Biochemist: The target is a putative restriction endonuclease domain-containing protein from Cyanobacteriota, possibly a single domain of it: MNVYTSVKSTSPETEPDGCIRFSDISWEQFEAIEAAFKDFRGVKFFYLDRLLQIMTVSPEHEIIKKTLCMLLEAYMRANGIRFYGKGGPTLGNRELGGRKEPDDSYDIGTQKIVPDIAIEVVITSGGINTLEFYKRLGVLEVWFWQNSQLSLYYLTGENYEQISRSTFLPDLDLELLLRCAKEPDRYDAVTELLANISPV

The starting antibody Fv is: VH: EVQLVESGGGLVQPGGSLRLSCAASGFTISDYSMHWVRQAPGKGLEWVASIYPEYGLTYYADSVKGRFTISADTSKNTAYLQMNSLRAEDTAVYYCARPLYGYAQLAFAYWGQGTLVTVSS VL: DIQMTQSPSSLSASVGDRVTITCRASQSTPYPVAWYQQKPGKAPKLLIYSTSTLQSGVPSRFSGSRSGTDFTLTISSLQPEDFATYYCQQYNGDNIWTFGQGTKVEIK

Structure prediction before any mutation:
Amino acid sequence: MNVYTSVKSTSPETEPDGCIRFSDISWEQFEAIEAAFKDFRGVKFFYLDRLLQIMTVSPEHEIIKKTLCMLLEAYMRANGIRFYGKGGPTLGNRELGGRKEPDDSYDIGTQKIVPDIAIEVVITSGGINTLEFYKRLGVLEVWFWQNSQLSLYYLTGENYEQISRSTFLPDLDLELLLRCAKEPDRYDAVTELLANISPV
Amino acid sequence: EVQLVESGGGLVQPGGSLRLSCAASGFTISDYSMHWVRQAPGKGLEWVASIYPEYGLTYYADSVKGRFTISADTSKNTAYLQMNSLRAEDTAVYYCARPLYGYAQLAFAYWGQGTLVTVSS
Amino acid sequence: DIQMTQSPSSLSASVGDRVTITCRASQSTPYPVAWYQQKPGKAPKLLIYSTSTLQSGVPSRFSGSRSGTDFTLTISSLQPEDFATYYCQQYNGDNIWTFGQGTKVEIK
């Protein structure tokens, strides 16, 4: 079993996620560890193919997640797009070989077990292959926020292809979304987004 | 080896009932979605019902909603299709199917041999 | 609801021919398509999933592609064992699975 920790941020205004990674962890060991943390808040697990990541999320991580959620939901409502916010439900099982709680996720049109869009806020680099997990689960579109940038991936067969526009939200201006998401006042961020959305 | 074996088909009168079984081997059905697809003689494929056993969620085609019930018995590793109030248009070969991955909503990679249901007086 | 219109309903071809079968979605869709082969008296066999990925054991003469709302199955050089009926299939996002009407490929 190998253990390593994430790089600590040196910025006083940025608190990095705490991240510990283990290798050669059986599913049974993972379940025991997960159960031991059931009453702990702010701990997230990602298990895939005998690799386990345990993460504590920073205030910055939560702010980014919430801001993206508010912007996307405002956009979808304003454009008459029916959606269901799933939050971060725990996904996966032993047979799939993995288990993860996404940072956020959405169903578009109707409610589903497997989300149409999964959203990941990445504060630290490296770790377990998130796209492999989502591929097995069949999530068609995965969004990453990393280093104040958005990157979107769509599942084309056995691989994800990076895309410049959401397949589920094709009229969403990602540059506008990104600019609004960087706005320090979240109320103003939503106001700016709504002011720039074309009517349906 | 993944295998699906349907049984329970036969001749039944209109208004009657029949229960189809899909016995699974080589995998645990609680880890996968299970699906019924039918094919009337000389016709194309029609999806009928789906179950997600881990979650207890079921979905039905409009043509069978209210008459058919899909279920699963994880202790027997078997899915079922209870068909009530049968009509002549329900005459078909009934296949059970499983996706490639767990409860992914992609294609059906594994199919049973099918069981024939004939609804006639 | 997204309707899938498969064309042609039948075609005649010779061994070695290039065969193209199209499934058109009634509107733009983010969801992929699968393709199945079915021979008389047999269960369908998955050929292509996720629009363009060959299922294990499927010959490379089969390919799938998409252009806009058109999904295409291509057989680059038809073989005797390829005379069958082909179906496209889509999950339409509301927990409903839709099959095209089928295309029967017959020997000329």
């Amino acid at each position: 079993m190998n253990v390593y920790t994430s790089v600590k941020s040196t910025s006083p205004e940025t608190e990095p996620d705490g991240c510990i990674r283990f290798s050669d962890i059986s599913w049974e060991q993972f379940e025991a560890i997960e159960a031991a943390f059931k009453d702990f808040r702010g701990v997230k697990f990602f298990y895939l193919d005998r690799l386990l990541q345990i993460m504590t999320v920073s205030p910055e991580h939560e702010i980014i997640k919430k801001t993206l959620c508010m912007l996307l939901e405002a956009y979808m409502r304003a454009n008459g797009i029916r959606f269901y916010g799933k939050g971060g439900p725990t996904l996966g099982n032993r047979e799939l070989g993995g288990r993860k709680e996404p940072d956020d996720s959405y169903d578009i049109g109707t409610q589903k077990i497997v989300p149409d869009i999964a959203i990941e806020v990445v504060i630290t680099s490296g770790g377990i292959n998130t796209l492999e997990f989502y591929k097995r689960l069949g999530v068609l579109e995965v969004w990453f926020w990393q280093n104040s940038q958005l990157s979107l991936y769509y599942l084309t067969g056995e691989n994800y292809e990076q895309i410049s526009r959401s397949t589920f939200l094709p009229d969403l201006d990602l540059e506008l979304l990104l600019r609004c998401a960087k706005e320090p006042d979240r109320y103003d961020a939503v106001t700016e987004l709504l002011a720039n959305i074309s009517p349906v | 080896e993944v295998q699906l074996v349907e049984s329970g088909g036969g001749l039944v009168q209109p208004g009657g009932s029949l229960r189809l079984s899909c016995a699974a081997s080589g995998f645990t059905i609680s880890d996968y979605s299970m699906h019924w697809v039918r094919q009337a003689p000389g016709k194309g494929l029609e999806w009928v019902a789906s179950i997600y056993p881990e979650y207890g969620l079921t979905y039905y085609a409009d043509s069978v909603k209210g008459r058919f019930t899909i279920s699963a018995d994880t202790s027997k590793n078997t899915a079922y299709l209870q068909m009530n109030s049968l009509r002549a248009e329900d005459t078909a070969v009934y296949y059970c199917a499983r996706p490639l991955y767990g409860y992914a909503q992609l294609a059906f990679a594994y199919w049973g041999q099918g069981t024939l249901v004939t609804v006639s007086s | 609801d997204i309707q899938m219109t498969q064309s042609p309903s039948s075609l005649s071809a010779s061994v070695g021919d290039r065969v193209t079968i199209t499934c058109r979605a009634s509107q733009s869709t983010p969801y992929p398509v699968a393709w199945y082969q079915q021979k008389p008296g047999k269960a369908p066999k998955l050929l292509i999933y996720s629009t363009s990925t060959l299922q294990s054991g499927v010959p490379s003469r089969f390919s799938g592609s998409r252009s806009g709302t058109d999904f295409t199955l291509t057989i680059s050089s038809l073989q005797p064992e390829d005379f069958a009926t082909y179906y496209c299939q889509q999950y339409n996002g509301d927990n409903i699975w839709t099959f095209g009407q089928g295309t029967k490929v017959e020997i000329k």

Structural biologist: All structures and binding outcomes here are computed predictions, not experimental measurements.

Biochemist: Numbering each chain sequentially, VL Tyr31 in CDR-L1 hydrogen-bonds to target Lys112 and Asp116 and rests against Leu140 and Phe168. Is p.Tyr31Phe harmful or helpful to the complex?

Structural biologist: Harmful, by prediction, so the starting design remains our baseline. The modelled pose is too uncertain to read contacts from, but phenylalanine lacks the hydroxyl behind those hydrogen bonds, which probably explains the loss.

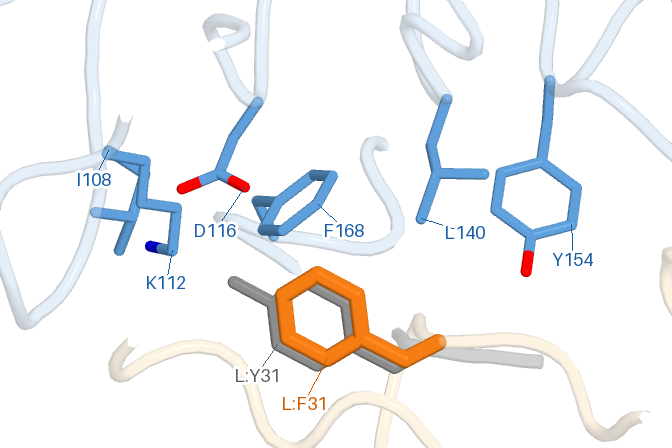
VL p.Tyr31Phe, with the old side chain gray, the new one orange, and target residues including Lys112 and Asp116 blue. Each close-up shows one of several predicted models, with close polar atoms joined by dashes; a bond that most other predictions lack is treated as absent in the text.

Biochemist: VH Tyr32 in CDR-H1 hydrogen-bonds to target Glu95. Would p.Tyr32Val make the antibody bind any differently?

Structural biologist: Yes, more strongly in the prediction, and it becomes the baseline. Valine sits against Glu95, while new hydrogen bonds join the VH Asp31 backbone to target Asn93, and VL Thr53 to the target Gly157 backbone. A smaller side chain may let the surrounding loops settle better.

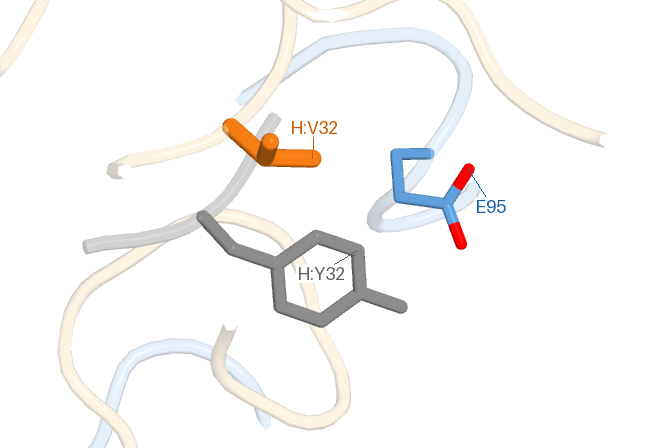
VH p.Tyr32Val with target Glu95.

Biochemist: The backbone of VL Gly93 in CDR-L3 hydrogen-bonds to target Thr110. Could you help me understand how p.Gly93Ile affects recognition?

Structural biologist: Predicted recognition looks essentially the same, so the baseline stays. Isoleucine finds no lasting contact, suggesting that the backbone bond contributes little.

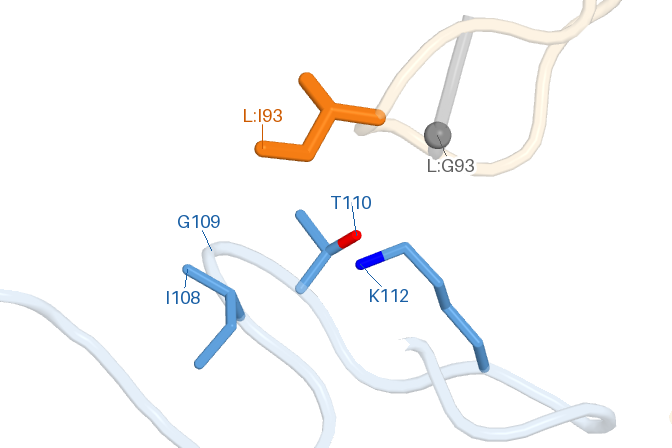
VL p.Gly93Ile with target Thr110 and Lys112.

Biochemist: VH Val32 touches target Glu95, and VH Ala104 in CDR-H3 touches target Leu137. Are p.Val32Arg and p.Ala104Met together harmful or helpful?

Structural biologist: Harmful, as modelled, and neither is kept. Arginine forms a salt bridge with Glu95, but methionine has no stable partner and the pose shifts. VH Arg98 loses its own bridge to Glu95, and VH Tyr101 leaves target Arg136. Added bulk may be responsible, though either replacement could be at fault.

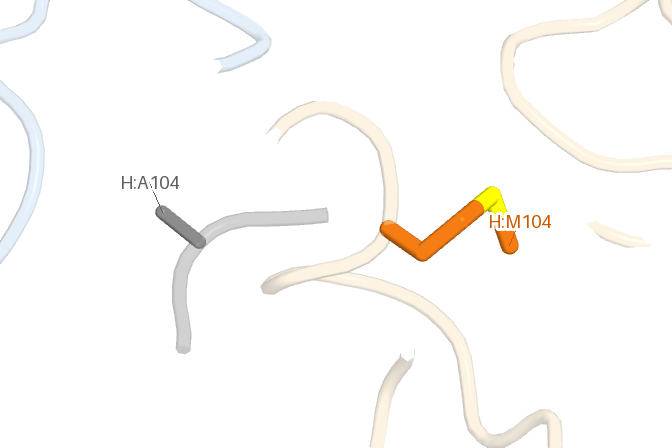
VH p.Ala104Met, with the old binder overlaid on the new pose and no target residue close enough to draw.

Biochemist: VH Phe27 in CDR-H1 grazes target Glu95, while VH Tyr103 in CDR-H3 lies against target Ile113 and Val114. Would p.Phe27Tyr with p.Tyr103Phe change binding?

Structural biologist: Yes, it is predicted to weaken, so the baseline holds. Position 27 still only brushes Glu95, and Phe103 has no consistent contact. The Tyr103 hydroxyl may help position its ring, but this round cannot separate the two replacements.

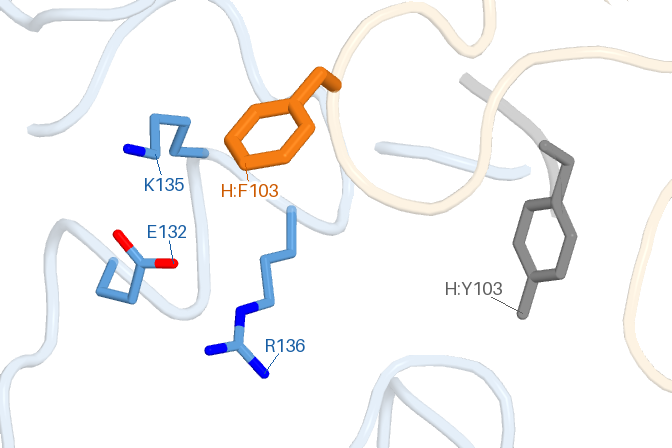
VH p.Tyr103Phe with target Glu132, Lys135 and Arg136, the old binder overlaid on the new pose.

Biochemist: Given that VH Phe27 hardly reaches target Glu95, what does p.Phe27Leu do to recognition?

Structural biologist: Computed recognition suffers, and phenylalanine stays. Leucine makes no persistent contact. Despite gains in VL, VH Asp31, Val32 and Leu57 lose contacts with target Asn93, Glu95 and Ile113, respectively. The aromatic ring perhaps supports the shape of CDR-H1 from within.

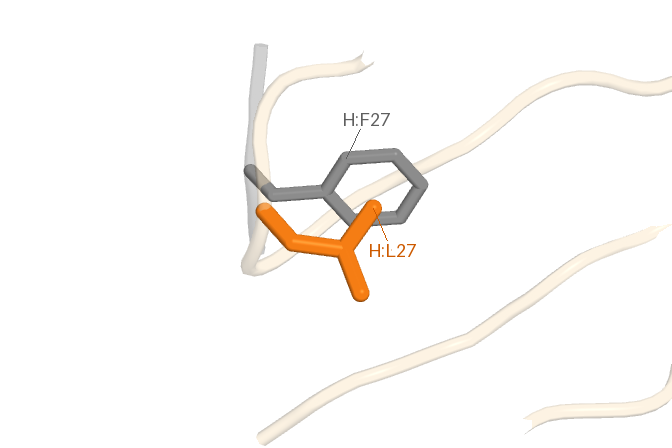
VH p.Phe27Leu, with the old binder overlaid on the new pose and no target residue within drawing range.

Biochemist: Back at VL Gly93, with its backbone bond to target Thr110, is p.Gly93Asn harmful or helpful?

Structural biologist: Neither; the prediction is roughly neutral, and glycine stays. Like isoleucine, asparagine holds no steady contact, so this position seems tolerant.

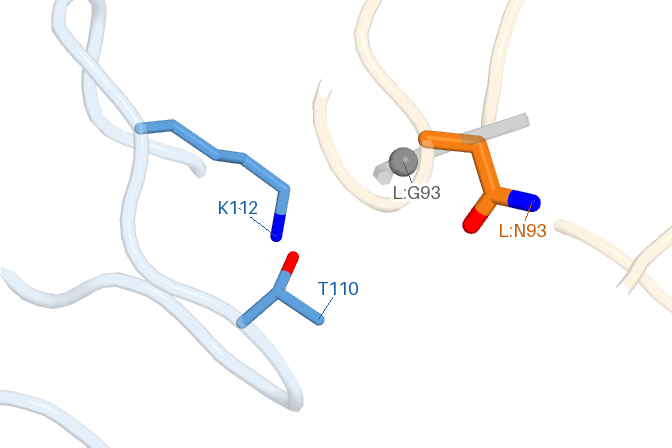
VL p.Gly93Asn with target Thr110 and Lys112.

Biochemist: VH Tyr103 rests on target Ile113 and Val114. Would p.Tyr103Arg bind any differently from the baseline?

Structural biologist: Yes, far more weakly by prediction, so it is dropped. The pose shifts, and arginine meets target Lys135, Arg136 and Gly138, with a backbone bond to Leu137 and a salt bridge to Glu158. Meanwhile, VH contacts with target Asn93, Glu95 and Ile113 disappear. The new interactions apparently cannot repay leaving the hydrophobic patch.

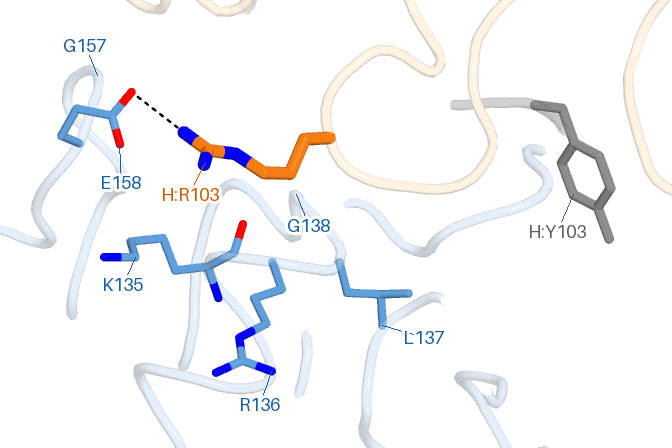
VH p.Tyr103Arg with target Arg136, Leu137 and Glu158, the old binder overlaid on the new pose.

Biochemist: VL Thr53 in CDR-L2 hydrogen-bonds to the backbone of target Gly157 and Glu158 and leans on Glu158. How does p.Thr53Lys affect recognition?

Structural biologist: Predicted recognition suffers greatly, so threonine stays. Lysine touches Glu158 but makes neither a salt bridge nor those backbone bonds, and VH Val32 leaves target Glu95. A short hydroxyl side chain probably fits this loop better than a long, charged one.

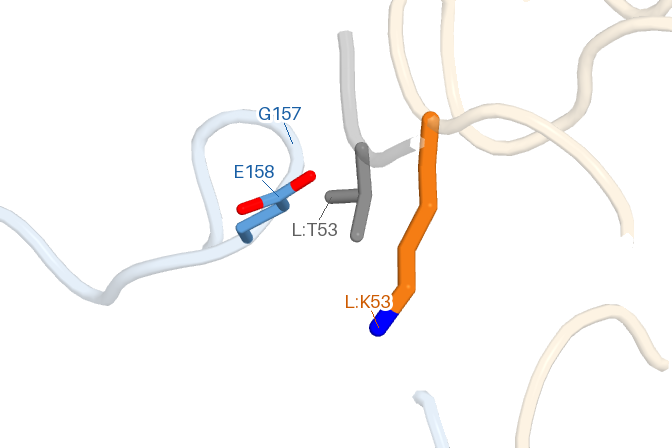
VL p.Thr53Lys with target Gly157 and Glu158.

Biochemist: Returning to VH Tyr103, against target Ile113 and Val114, is p.Tyr103Pro harmful or helpful?

Structural biologist: Harmful in the model, leaving the baseline unchanged. Proline only skims those residues, and VH Val32 again loses target Glu95. Its small ring is probably too short to cover the patch.

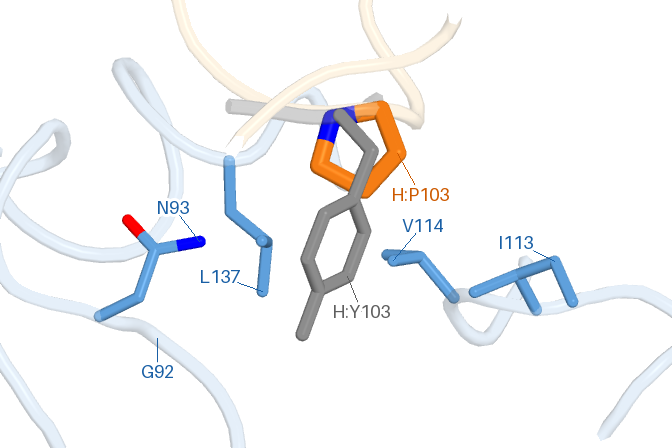
VH p.Tyr103Pro with target Ile113, Val114 and Leu137.

Biochemist: In CDR-H3, VH Tyr101 contacts target Arg136, and VH Ala104 contacts target Leu137. Would p.Tyr101Pro plus p.Ala104Glu alter binding?

Structural biologist: Yes, weaker binding is expected, and both are discarded. Proline touches target Glu95, glutamate finds no firm partner, and VH Tyr103 slips off target Ile113. Proline might reshape the loop, or a charge might sit poorly beside Leu137; their effects are entangled here.

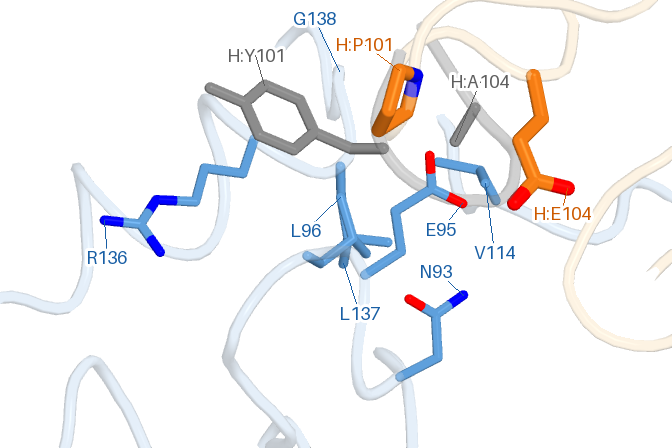
VH p.Tyr101Pro and p.Ala104Glu with target Glu95, Arg136 and Leu137.

Biochemist: VH Leu57 in CDR-H2 lies against target Ile113, and VH Ala104 against target Leu137. Can you explain the effect of p.Leu57Ile with p.Ala104Ser on recognition?

Structural biologist: Predicted recognition improves, and both enter the baseline. Each keeps its predecessor's contact, and serine adds a hydrogen bond to the target Arg136 backbone. VH Glu54 and Gly102 gain bonds to target Asn93 and Glu95, respectively, although VL Thr53 loses its bonds to the target backbone. The new bonds may help, but neither replacement can be credited alone.

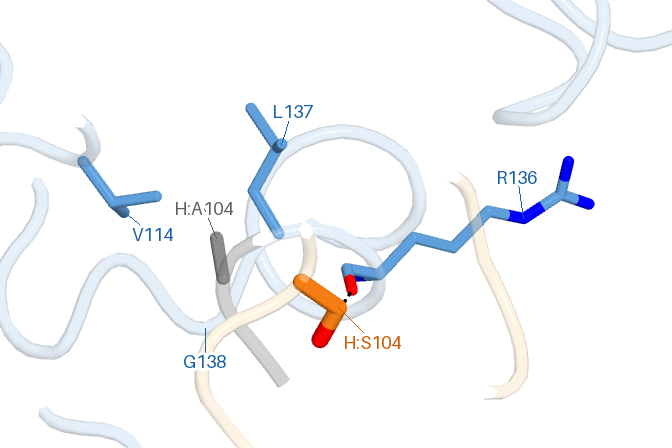
VH p.Ala104Ser with target Arg136 and Leu137.

Biochemist: VH Gln105 in CDR-H3 touches target Val114 and Gly138 and hydrogen-bonds to the backbone of Leu137 and Gly138. Is p.Gln105Pro harmful or helpful?

Structural biologist: Helpful, the prediction says, and it joins the baseline. Proline retains only the Val114 contact, and VH Gly102 and Ser104 lose their new bonds. However, VL Thr53 recovers its bonds and VL Ser50 meets target Gly157 again. Proline may stiffen CDR-H3 in a shape that seats VL better.

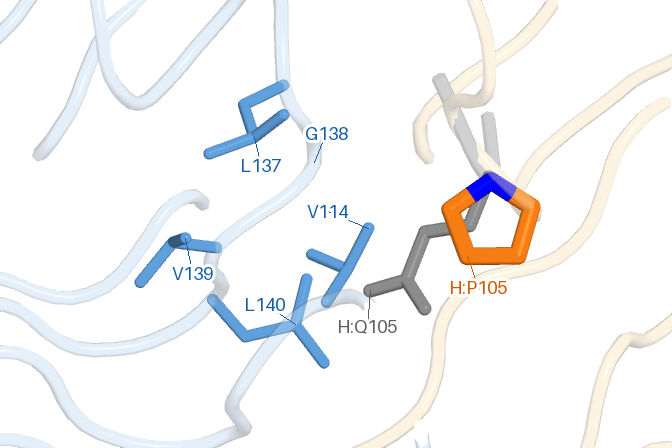
VH p.Gln105Pro with target Val114, Leu137 and Gly138.

Biochemist: VH Asp31 in CDR-H1 touches target Asn93 and Glu95, and its backbone hydrogen-bonds to Asn93. Would p.Asp31Gly bind any differently?

Structural biologist: No, essentially no differently as computed, so aspartate stays. The backbone bond survives. VH Arg98 loses its salt bridge to target Glu95, but the VH Thr28 backbone gains a bond there, perhaps compensating.

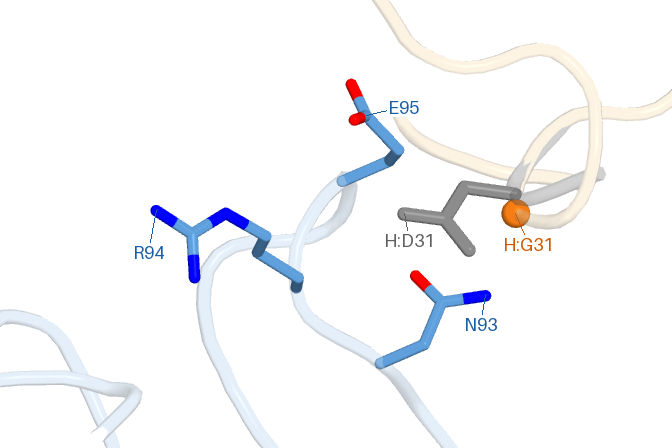
VH p.Asp31Gly with target Asn93, Arg94 and Glu95.

Biochemist: VH Val32 sits against target Glu95. I wonder how restoring tyrosine with p.Val32Tyr affects recognition.

Structural biologist: Modelled recognition suffers greatly, and valine stays. Tyrosine touches and hydrogen-bonds to Glu95, and VL gains bonds too, but the VH Arg98 salt bridge is lost, as in the round with Arg32. Large residues here may compete with Arg98 for Glu95.

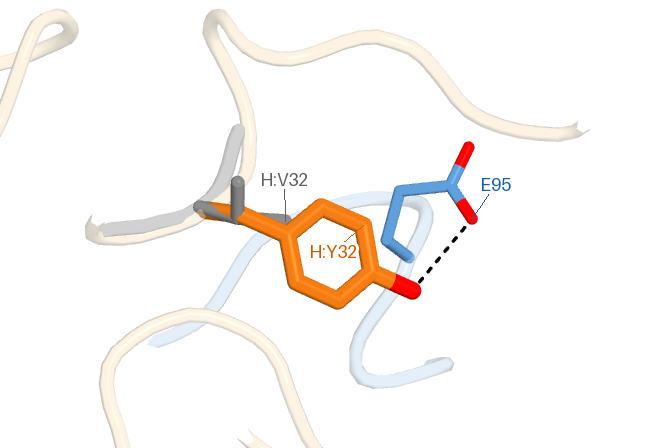
VH p.Val32Tyr with target Glu95.

Biochemist: In this baseline, the VL Gly93 backbone hydrogen-bonds to target Lys112. Is p.Gly93Asn harmful or helpful now?

Structural biologist: Neither; it is again predicted to be roughly neutral and is not kept. Asparagine bonds with target Ile108, Thr110 and Lys112, but VL Tyr31 loses its Lys112 bond and its contact with target Phe168. Gains and losses plausibly cancel.

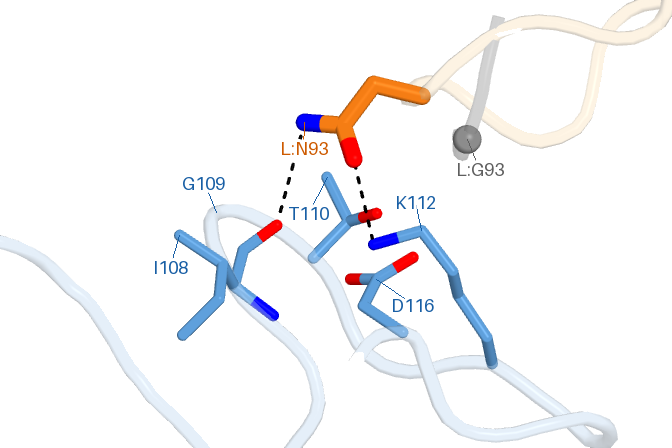
VL p.Gly93Asn with target Ile108, Thr110 and Lys112.

Biochemist: Which design comes out best overall?

Structural biologist: The one carrying VH p.Tyr32Val, p.Leu57Ile, p.Ala104Ser and p.Gln105Pro, with VL unchanged. It is predicted to bind far better than the start, and its interface is modelled with confidence. Its sequence is: VH: EVQLVESGGGLVQPGGSLRLSCAASGFTISDVSMHWVRQAPGKGLEWVASIYPEYGITYYADSVKGRFTISADTSKNTAYLQMNSLRAEDTAVYYCARPLYGYSPLAFAYWGQGTLVTVSS VL: DIQMTQSPSSLSASVGDRVTITCRASQSTPYPVAWYQQKPGKAPKLLIYSTSTLQSGVPSRFSGSRSGTDFTLTISSLQPEDFATYYCQQYNGDNIWTFGQGTKVEIK

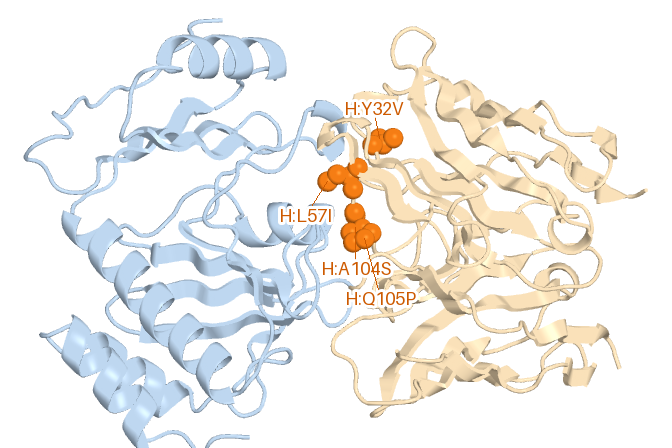
The whole final complex, target pale blue and binder pale orange, with side chains that differ from the start as orange spheres.

Biochemist: So what does this target want from a binder?

Structural biologist: The predictions favor aromatic cover for target Ile113, supplied by VH Tyr52, Tyr55 and Tyr103. Tyr103 also reaches target Val114 and Leu137 and bonds to the Gly92 backbone. Nearby, they favor proline at VH 105 and, less certainly, a small residue at VH 104, which only ever changes alongside another position.

Around target Glu95, they prefer compact valine at VH 32, alongside the VH Arg98 salt bridge, with VH Phe27 retained. In VL, they favor hydroxyl groups: Tyr31 for target Lys112 and Asp116, and Thr53 for the backbone of target Gly157 and Glu158. VH 31 and VL 93 tolerate the replacements tried.

They argue against bulk at VH 32, arginine or proline at VH 103, phenylalanine at VL 31 and lysine at VL 53. A new hydrogen bond or salt bridge does not by itself improve predicted binding, so weigh it against the contacts it displaces.